Target, the PpiC domain of the Saccharomyces cerevisiae peptidyl-prolyl isomerase ESS1: PVRVRCLHILIKHKDSRRPASHRSENITISKQDATDELKTLITRLDDDSKTNSFEALAKERSDCSSYKRGGDLGWFGRGEMQPSFEDAAFQLKVGEVSDIVESGSGVHVIKRVG

Starting antibody Fv: VH: EVQLVQSGAEVKKPGSSVKVSCKASGGTFYGFAISWVRQAPGQGLEWMGVIYVVFDDANYAQKFQGRVTITADESTSTAYMELSSLRSEDTAVYYCARKDRGFGVPYYWGQGTLVTVSS VL: NFMLTQPHSVSESPGKTVTISCTRSSGSIRRALVQWYQQRPGSAPTTVIYEDNKRASGVPDRFSGSIDSSSNSASLTISGLKTEDEADYYCQSYDYSLNTWVFGGGTKLTVL

Folding the sequences together gives this model.
Amino acid sequence: PVRVRCLHILIKHKDSRRPASHRSENITISKQDATDELKTLITRLDDDSKTNSFEALAKERSDCSSYKRGGDLGWFGRGEMQPSFEDAAFQLKVGEVSDIVESGSGVHVIKRVG
Amino acid sequence: EVQLVQSGAEVKKPGSSVKVSCKASGGTFYGFAISWVRQAPGQGLEWMGVIYVVFDDANYAQKFQGRVTITADESTSTAYMELSSLRSEDTAVYYCARKDRGFGVPYYWGQGTLVTVSS
Amino acid sequence: NFMLTQPHSVSESPGKTVTISCTRSSGSIRRALVQWYQQRPGSAPTTVIYEDNKRASGVPDRFSGSIDSSSNSASLTISGLKTEDEADYYCQSYDYSLNTWVFGGGTKLTVL
């Protein structure tokens, strides 16, 4: 595809390039802790309830400013996102959720919606 | 159509700082990277850094690490580049650049901001 | 980190073909997101080629980009040269290890 639309959940950790977000001015959890927490969120997606939808989990936990929009990043093309994020997003089919993706920003899970 | 409008030219003394703004209109601001590039008189293009707006995550060329800060304000669709400890060799036109939405479109460039550093 | 080396200048007559090289000093040029920009005097740059070989919208098909993995270089080829093609041309490539972009030194194209 030329462009995709994705939701994502970001969990930052102490080694993130900027370990701060709307949730905390100083994020101190390890990368492994962030990864484990994200795995737990991914498991909750199987519940298919309003409180466990991808959007609800993003609003609940994401360190990205997109949390306000349920993790929605809108439409983007190649060259617009961090490379590891972009590569994972463009391999997804519509409706598919990625494995955990690492970038300088932290750890992500990505859902393609368009 | 995306438009990038930069703040006006500045004259600065060595040792001071400059903050150049880049306001985007047309299209969505989030989900895009905003890059900063400078060009000294008669010289080539030099990449300074980028901000990934929704991640609030910036990355800088090693040459500028420690002197440059790139930020963005999503609510006003504006990115900023601040360069501190200015020297005469920092005299340049500073550009912001952003890739437009859609396949095959070029990076949109701001009009450029001349920063002159002289004693 | 790496450098991108371009010839300082090239010249050619109208109607002819010119190739501007862009050699990467370390790391592979392959899949390194090579872009080419045109800059006329007094103007901001504009994109001619993105993602190695794709023409930006509105760019004539006489402009083409290519990659040569054996020499670790990219090329911008302009056929059927016109006087309006006279400009500075910059290549750019991505450094995956640093997540930074690097410009070549630029090439002044003169159309005689």

At the site, heavy CDR-H2 sits against a pocket lined by the target's His8, Cys64, Met81, Phe85 and His108, next to its basic Arg17 and Arg18. Other heavy and light loops meet the target stretch from Arg78 to Pro83, which leads into a helix. Below, antibody residues are marked heavy or light, and unmarked residues belong to the target. Numbering runs sequentially along each chain, with no antibody scheme. Every structure and effect on binding here is a prediction model's presumably reasonable guess, and none has been measured.

The first mutant carries heavy G31D in CDR-H1 and is predicted to bind more weakly than the starting design, which remains the current lead. Heavy Gly31 only grazes Leu73, Phe76, Glu80 and Met81. The mutant cannot be placed reliably, but a carboxylate plausibly fits poorly among hydrophobic groups and another acid.

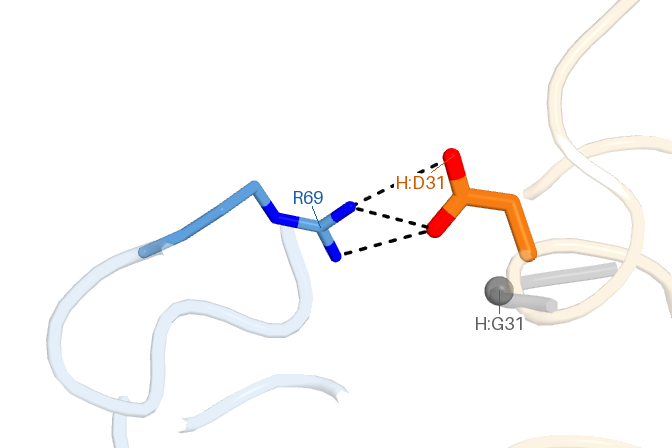
Heavy G31D near target Arg69, with the old binder laid onto the new pose; close-ups show the old side chain gray, the new one orange and target residues blue. These views use one predicted model apiece and draw its polar contacts as dashes; the text goes by what most predictions agree on, which may be fewer bonds.

Heavy Y52H with heavy N59D, both in CDR-H2, is expected to hurt. In the current lead, heavy Tyr52 rests against Met81 and Gln82, and heavy Asn59 against Arg17. A smaller ring might cover less surface, but with two mutations and an uncertain pose, neither can be singled out.

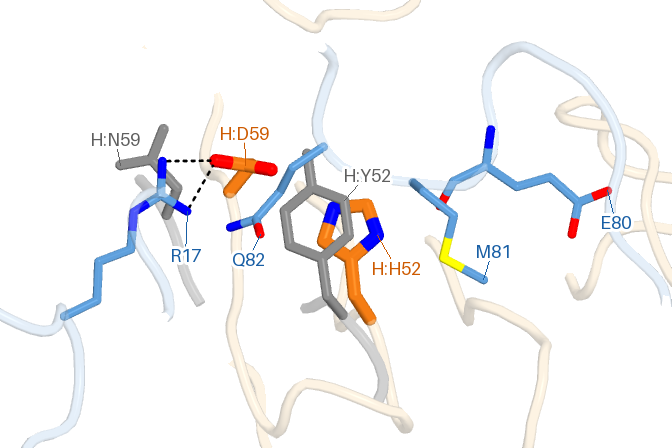
Heavy Y52H and N59D with target Arg17, Glu80, Met81 and Gln82.

Pairing heavy D100K in CDR-H3 with light Y94F in CDR-L3 is predicted to weaken binding. Heavy Asp100 lies at the fringe of Arg3 and Glu80, while light Tyr94 leans on Pro83. No dependable pose shows whether the reversed charge or the missing hydroxyl matters more.

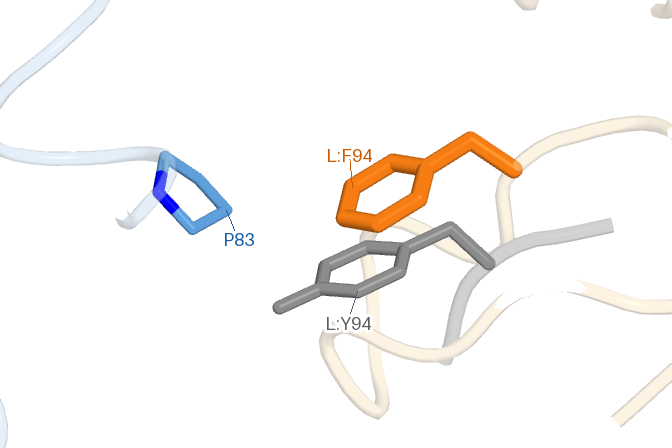
Light Y94F beside target Pro83.

Heavy R101L in CDR-H3 and light N99D in CDR-L3 leave predicted binding about the same. The leucine removes a positive charge near Arg3 and hydrogen-bonds to it through its backbone. Light Asp99 turns a glancing contact with Arg17 into a salt bridge. These favorable-looking contacts do not explain the flat result, and the pair is set aside.

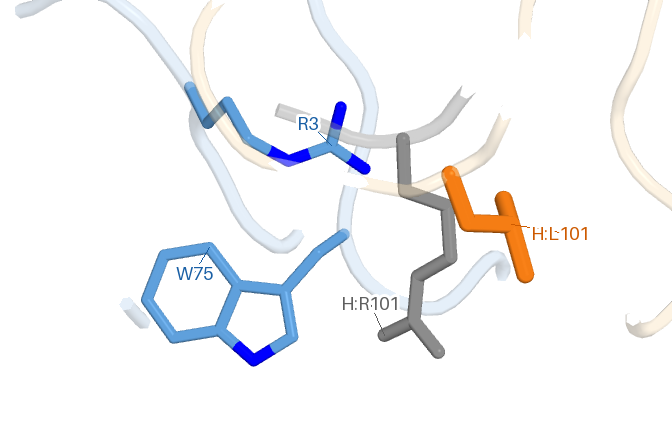
Heavy R101L with target Arg3 and Trp75.

Heavy Y30Q in CDR-H1 is expected to make little difference. Glutamine keeps the tyrosine's contacts with Arg69 and Leu73 and adds a hydrogen bond to the Gly74 backbone. Elsewhere, heavy Lys99 gains a salt bridge with Glu80 while light Tyr96 leaves Pro83, so gains and losses may cancel. The current lead stays.

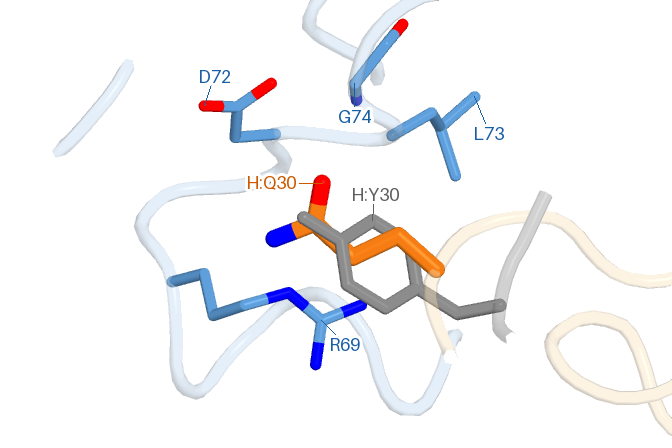
Heavy Y30Q among target Arg69, Asp72, Leu73 and Gly74.

With heavy F32E in CDR-H1 and heavy Y107T in CDR-H3, binding is predicted to weaken. Heavy Phe32 lies against Glu80, and heavy Tyr107 just reaches Gly79. Putting an acid beside Glu80 could cause repulsion, although two rings disappear at once and the new pose is unsettled.

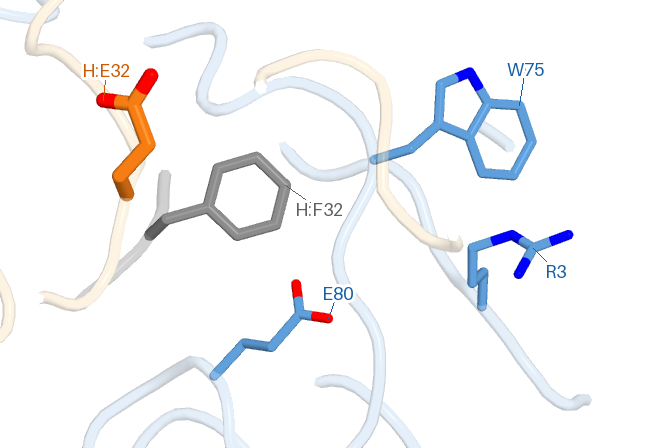
Heavy F32E with target Arg3, Trp75 and Glu80.

Heavy R101E alone is expected to hurt, though with some doubt. Heavy Arg101 sits near the like-charged Arg3, so reversing its charge looks attractive on paper. No trustworthy pose emerges, however, and that one neighbor does not account for the outcome.

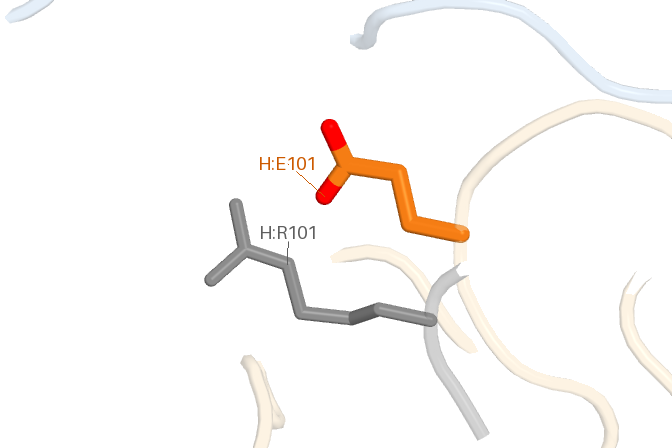
Heavy R101E, with the old binder laid onto the new pose and no target residue close enough to draw.

Heavy F55Q in CDR-H2 is predicted to weaken binding. Heavy Phe55 fills the pocket, touching His8, Cys64, Met81, Gln82, Phe85, Ser105 and His108, while its backbone bonds to Lys12. The mutant's placement is uncertain, but a flexible polar amide is probably a poor substitute for a ring among aromatic and sulfur-containing side chains.

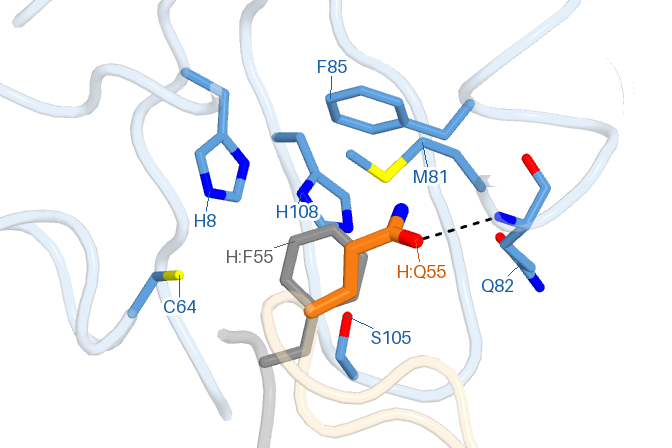
Heavy F55Q with target His8, Cys64, Met81, Phe85 and His108.

Light Y94R in CDR-L3 is predicted to strengthen binding greatly. Where the tyrosine simply rested on Pro83, arginine forms a salt bridge with Glu86 and a hydrogen bond to the Met81 backbone. Light Asn99 also settles against Pro83. A long, positive hydrogen-bond donor appears well matched to this acidic helix, and the mutant becomes the current lead.

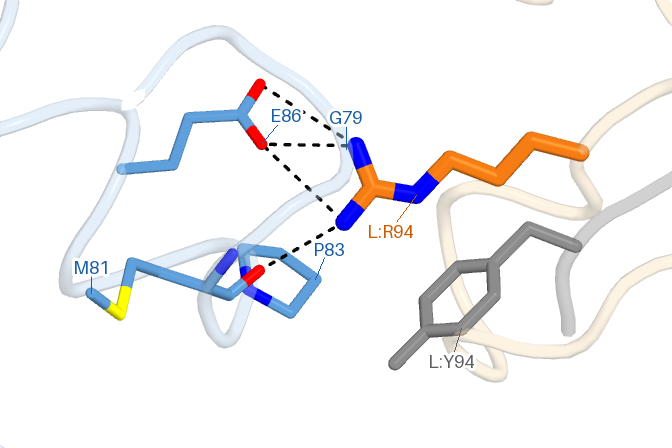
Light Y94R with target Gly79, Met81, Pro83 and Glu86.

Heavy N59W together with light R94Y is expected to hurt badly. Heavy Asn59 only brushes Arg17 in the current lead, and the tryptophan cannot be judged without a reliable pose. Restoring tyrosine removes the arginine that bonds to Glu86 and Met81, which, given the previous mutant, could explain much of the loss.

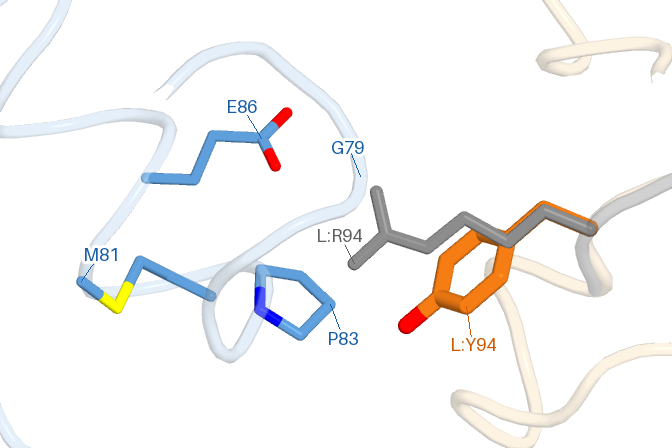
Light R94Y with target Gly79, Met81, Pro83 and Glu86.

The CDR-H2 pair heavy Y52L and heavy D56Q is predicted to weaken binding. Heavy Tyr52 spans Glu80, Met81 and Gln82, whereas leucine reaches only Met81. Heavy Gln56 hydrogen-bonds to Arg18 but gives up the aspartate's salt bridge. Heavy Phe55 also loses Lys12 and Phe85, suggesting that the pair disturbs the loop's seating in the pocket.

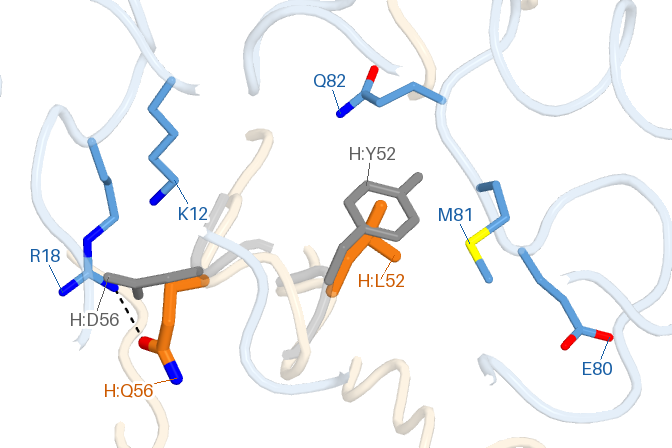
Heavy Y52L and D56Q with target Lys12, Arg18, Glu80, Met81 and Gln82.

For heavy Y30D plus heavy R101W, predicted binding is essentially unchanged. Heavy Asp30 exchanges packing against Arg69 for salt bridges with Lys68 and Arg69. Heavy Trp101, replacing a loosely engaged arginine, touches Met81 and bonds backbone to backbone with Phe76. Heavy Tyr52 meanwhile loses Met81 and Gln82, perhaps offsetting those gains. Neither mutation is kept.

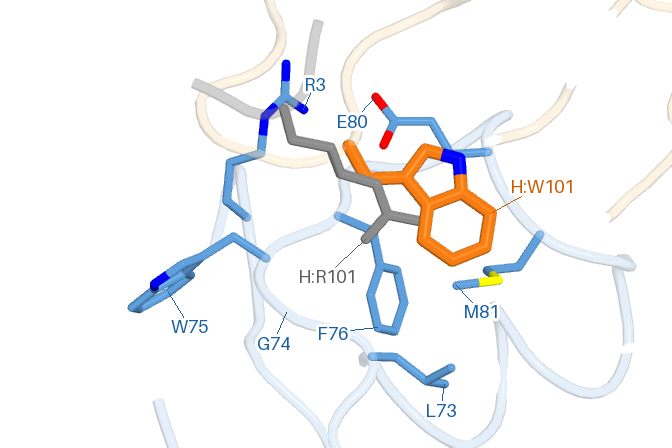
Heavy R101W near target Arg3, Trp75, Phe76, Glu80 and Met81.

Heavy Y30E combined with heavy D57N in CDR-H2 is predicted to weaken binding sharply. Heavy Glu30 stays against Arg69 and adds a salt bridge. Heavy Asp57 had a salt bridge with Arg17 and hydrogen bonds to Gln82 and Ser105, while the neutral asparagine keeps only hydrogen bonds to Arg17 and Gln82. Thinning that network is the likelier cause, although neither mutation is tested alone.

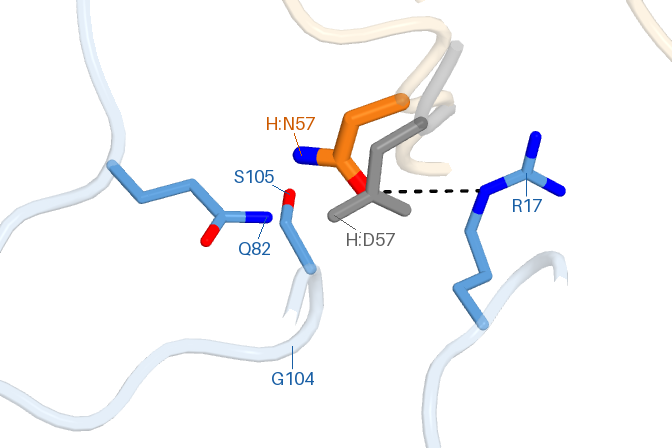
Heavy D57N with target Arg17, Gln82, Gly104 and Ser105.

Light Y96R in CDR-L3 is expected to help. The tyrosine lay against Pro83 and hydrogen-bonded to Asp87, whereas arginine forms salt bridges with both Glu86 and Asp87. These adjacent acids seem able to accommodate another positive charge alongside light Arg94. The mutation joins the current lead.

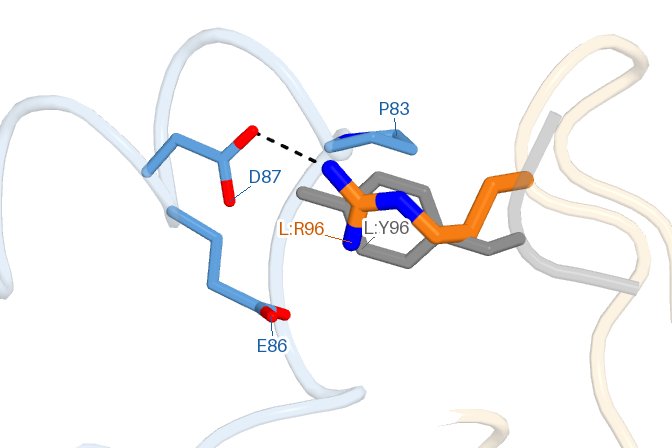
Light Y96R with target Pro83, Glu86 and Asp87.

Heavy R101E with light L33H in CDR-L1 is expected to hurt. Heavy Arg101 had only marginal contacts, and the glutamate bonds to Arg3 through its backbone without forming a salt bridge. Light His33 loses the leucine's packing against Arg78, and heavy Lys99 leaves Glu80. Either mutation could contribute, and heavy R101E already looked unfavorable alone.

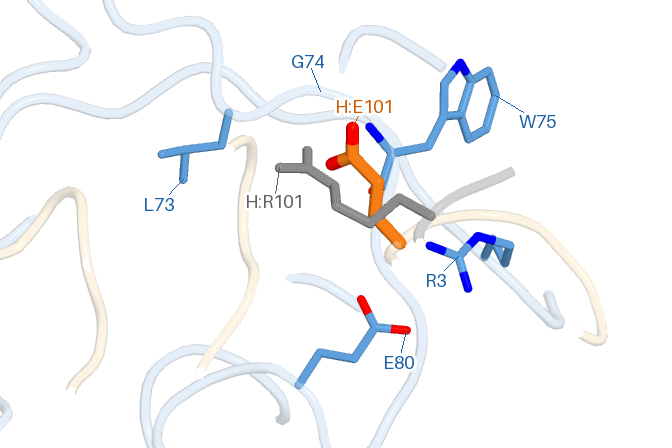
Heavy R101E with target Arg3, Leu73, Gly74, Trp75 and Glu80.

Heavy A33L in CDR-H1 and light N99D are together predicted to strengthen binding, and both enter the current lead. Leucine packs against Glu80, which alanine scarcely reached. Light Asp99 keeps the asparagine's contact with Pro83 and adds a salt bridge to Arg17. That bridge also appeared in an earlier mutant with no net gain, so the credit stays with the pair.

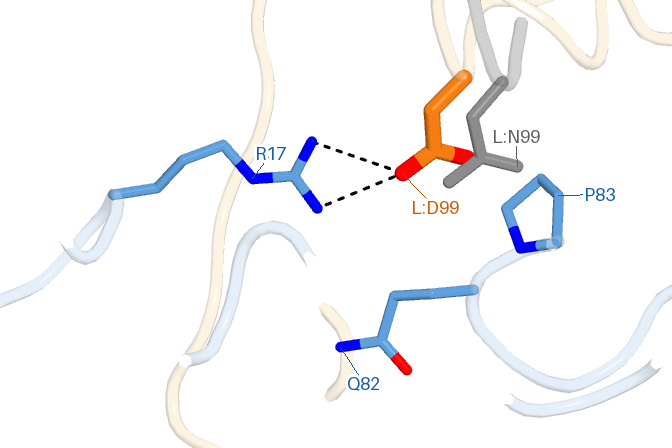
Light N99D with target Arg17, Gln82 and Pro83.

Heavy L33N with heavy R101Y is expected to help slightly, and this mutant becomes the current lead. Heavy Asn33 trades packing against Glu80 for a hydrogen bond to its backbone. Heavy Tyr101 gives up the arginine's bond to the Leu73 backbone and lies against Phe76, Glu80 and Met81. A ring may suit that partly hydrophobic surface, but the two contributions cannot be separated.

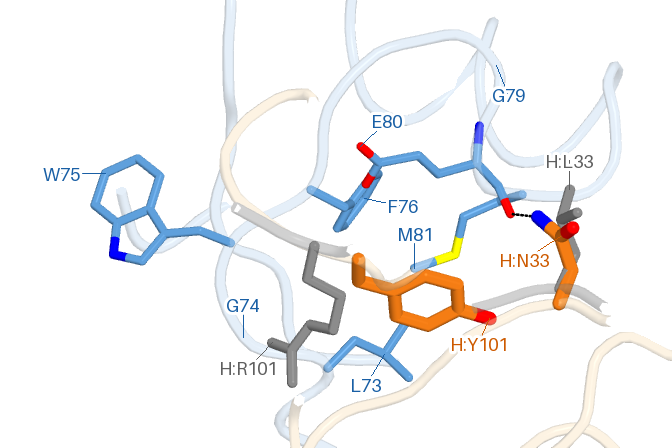
Heavy R101Y and L33N with target Leu73, Phe76, Glu80 and Met81.

This last lead is the best overall and is predicted to bind far more strongly than the start. It carries heavy A33N and R101Y and light Y94R, Y96R and N99D.

Final sequence: VH: EVQLVQSGAEVKKPGSSVKVSCKASGGTFYGFNISWVRQAPGQGLEWMGVIYVVFDDANYAQKFQGRVTITADESTSTAYMELSSLRSEDTAVYYCARKDYGFGVPYYWGQGTLVTVSS VL: NFMLTQPHSVSESPGKTVTISCTRSSGSIRRALVQWYQQRPGSAPTTVIYEDNKRASGVPDRFSGSIDSSSNSASLTISGLKTEDEADYYCQSRDRSLDTWVFGGGTKLTVL

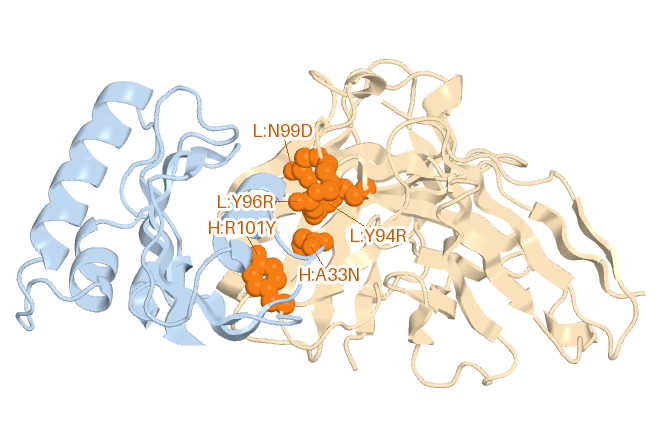
The final complex, with the target pale blue, the binder pale orange and side chains that differ from the start as orange spheres.

Against this target, the predictions favor a filled hydrophobic pocket with complementary charges around it. The clearest gains come from arginines at light 94 and 96, facing the acidic patch of Glu86 and Asp87. In the pocket, phenylalanine is preferred to glutamine at heavy 55. Paired mutations suggest keeping a broad ring at heavy 52 and acids at heavy 56, heavy 57 and light 99, opposite Arg17 and Arg18. More tentatively, they favor a side chain that reaches Glu80 from heavy 33 and tyrosine at heavy 101, while heavy 30 tolerates some variety.

The predictions argue against acids at heavy 31 and probably at heavy 32 and 101, all near Glu80, and against stripping CDR-H2 of its rings or negative charges. They also give little reason to accept a new salt bridge at the rim if it comes with lost packing around the pocket.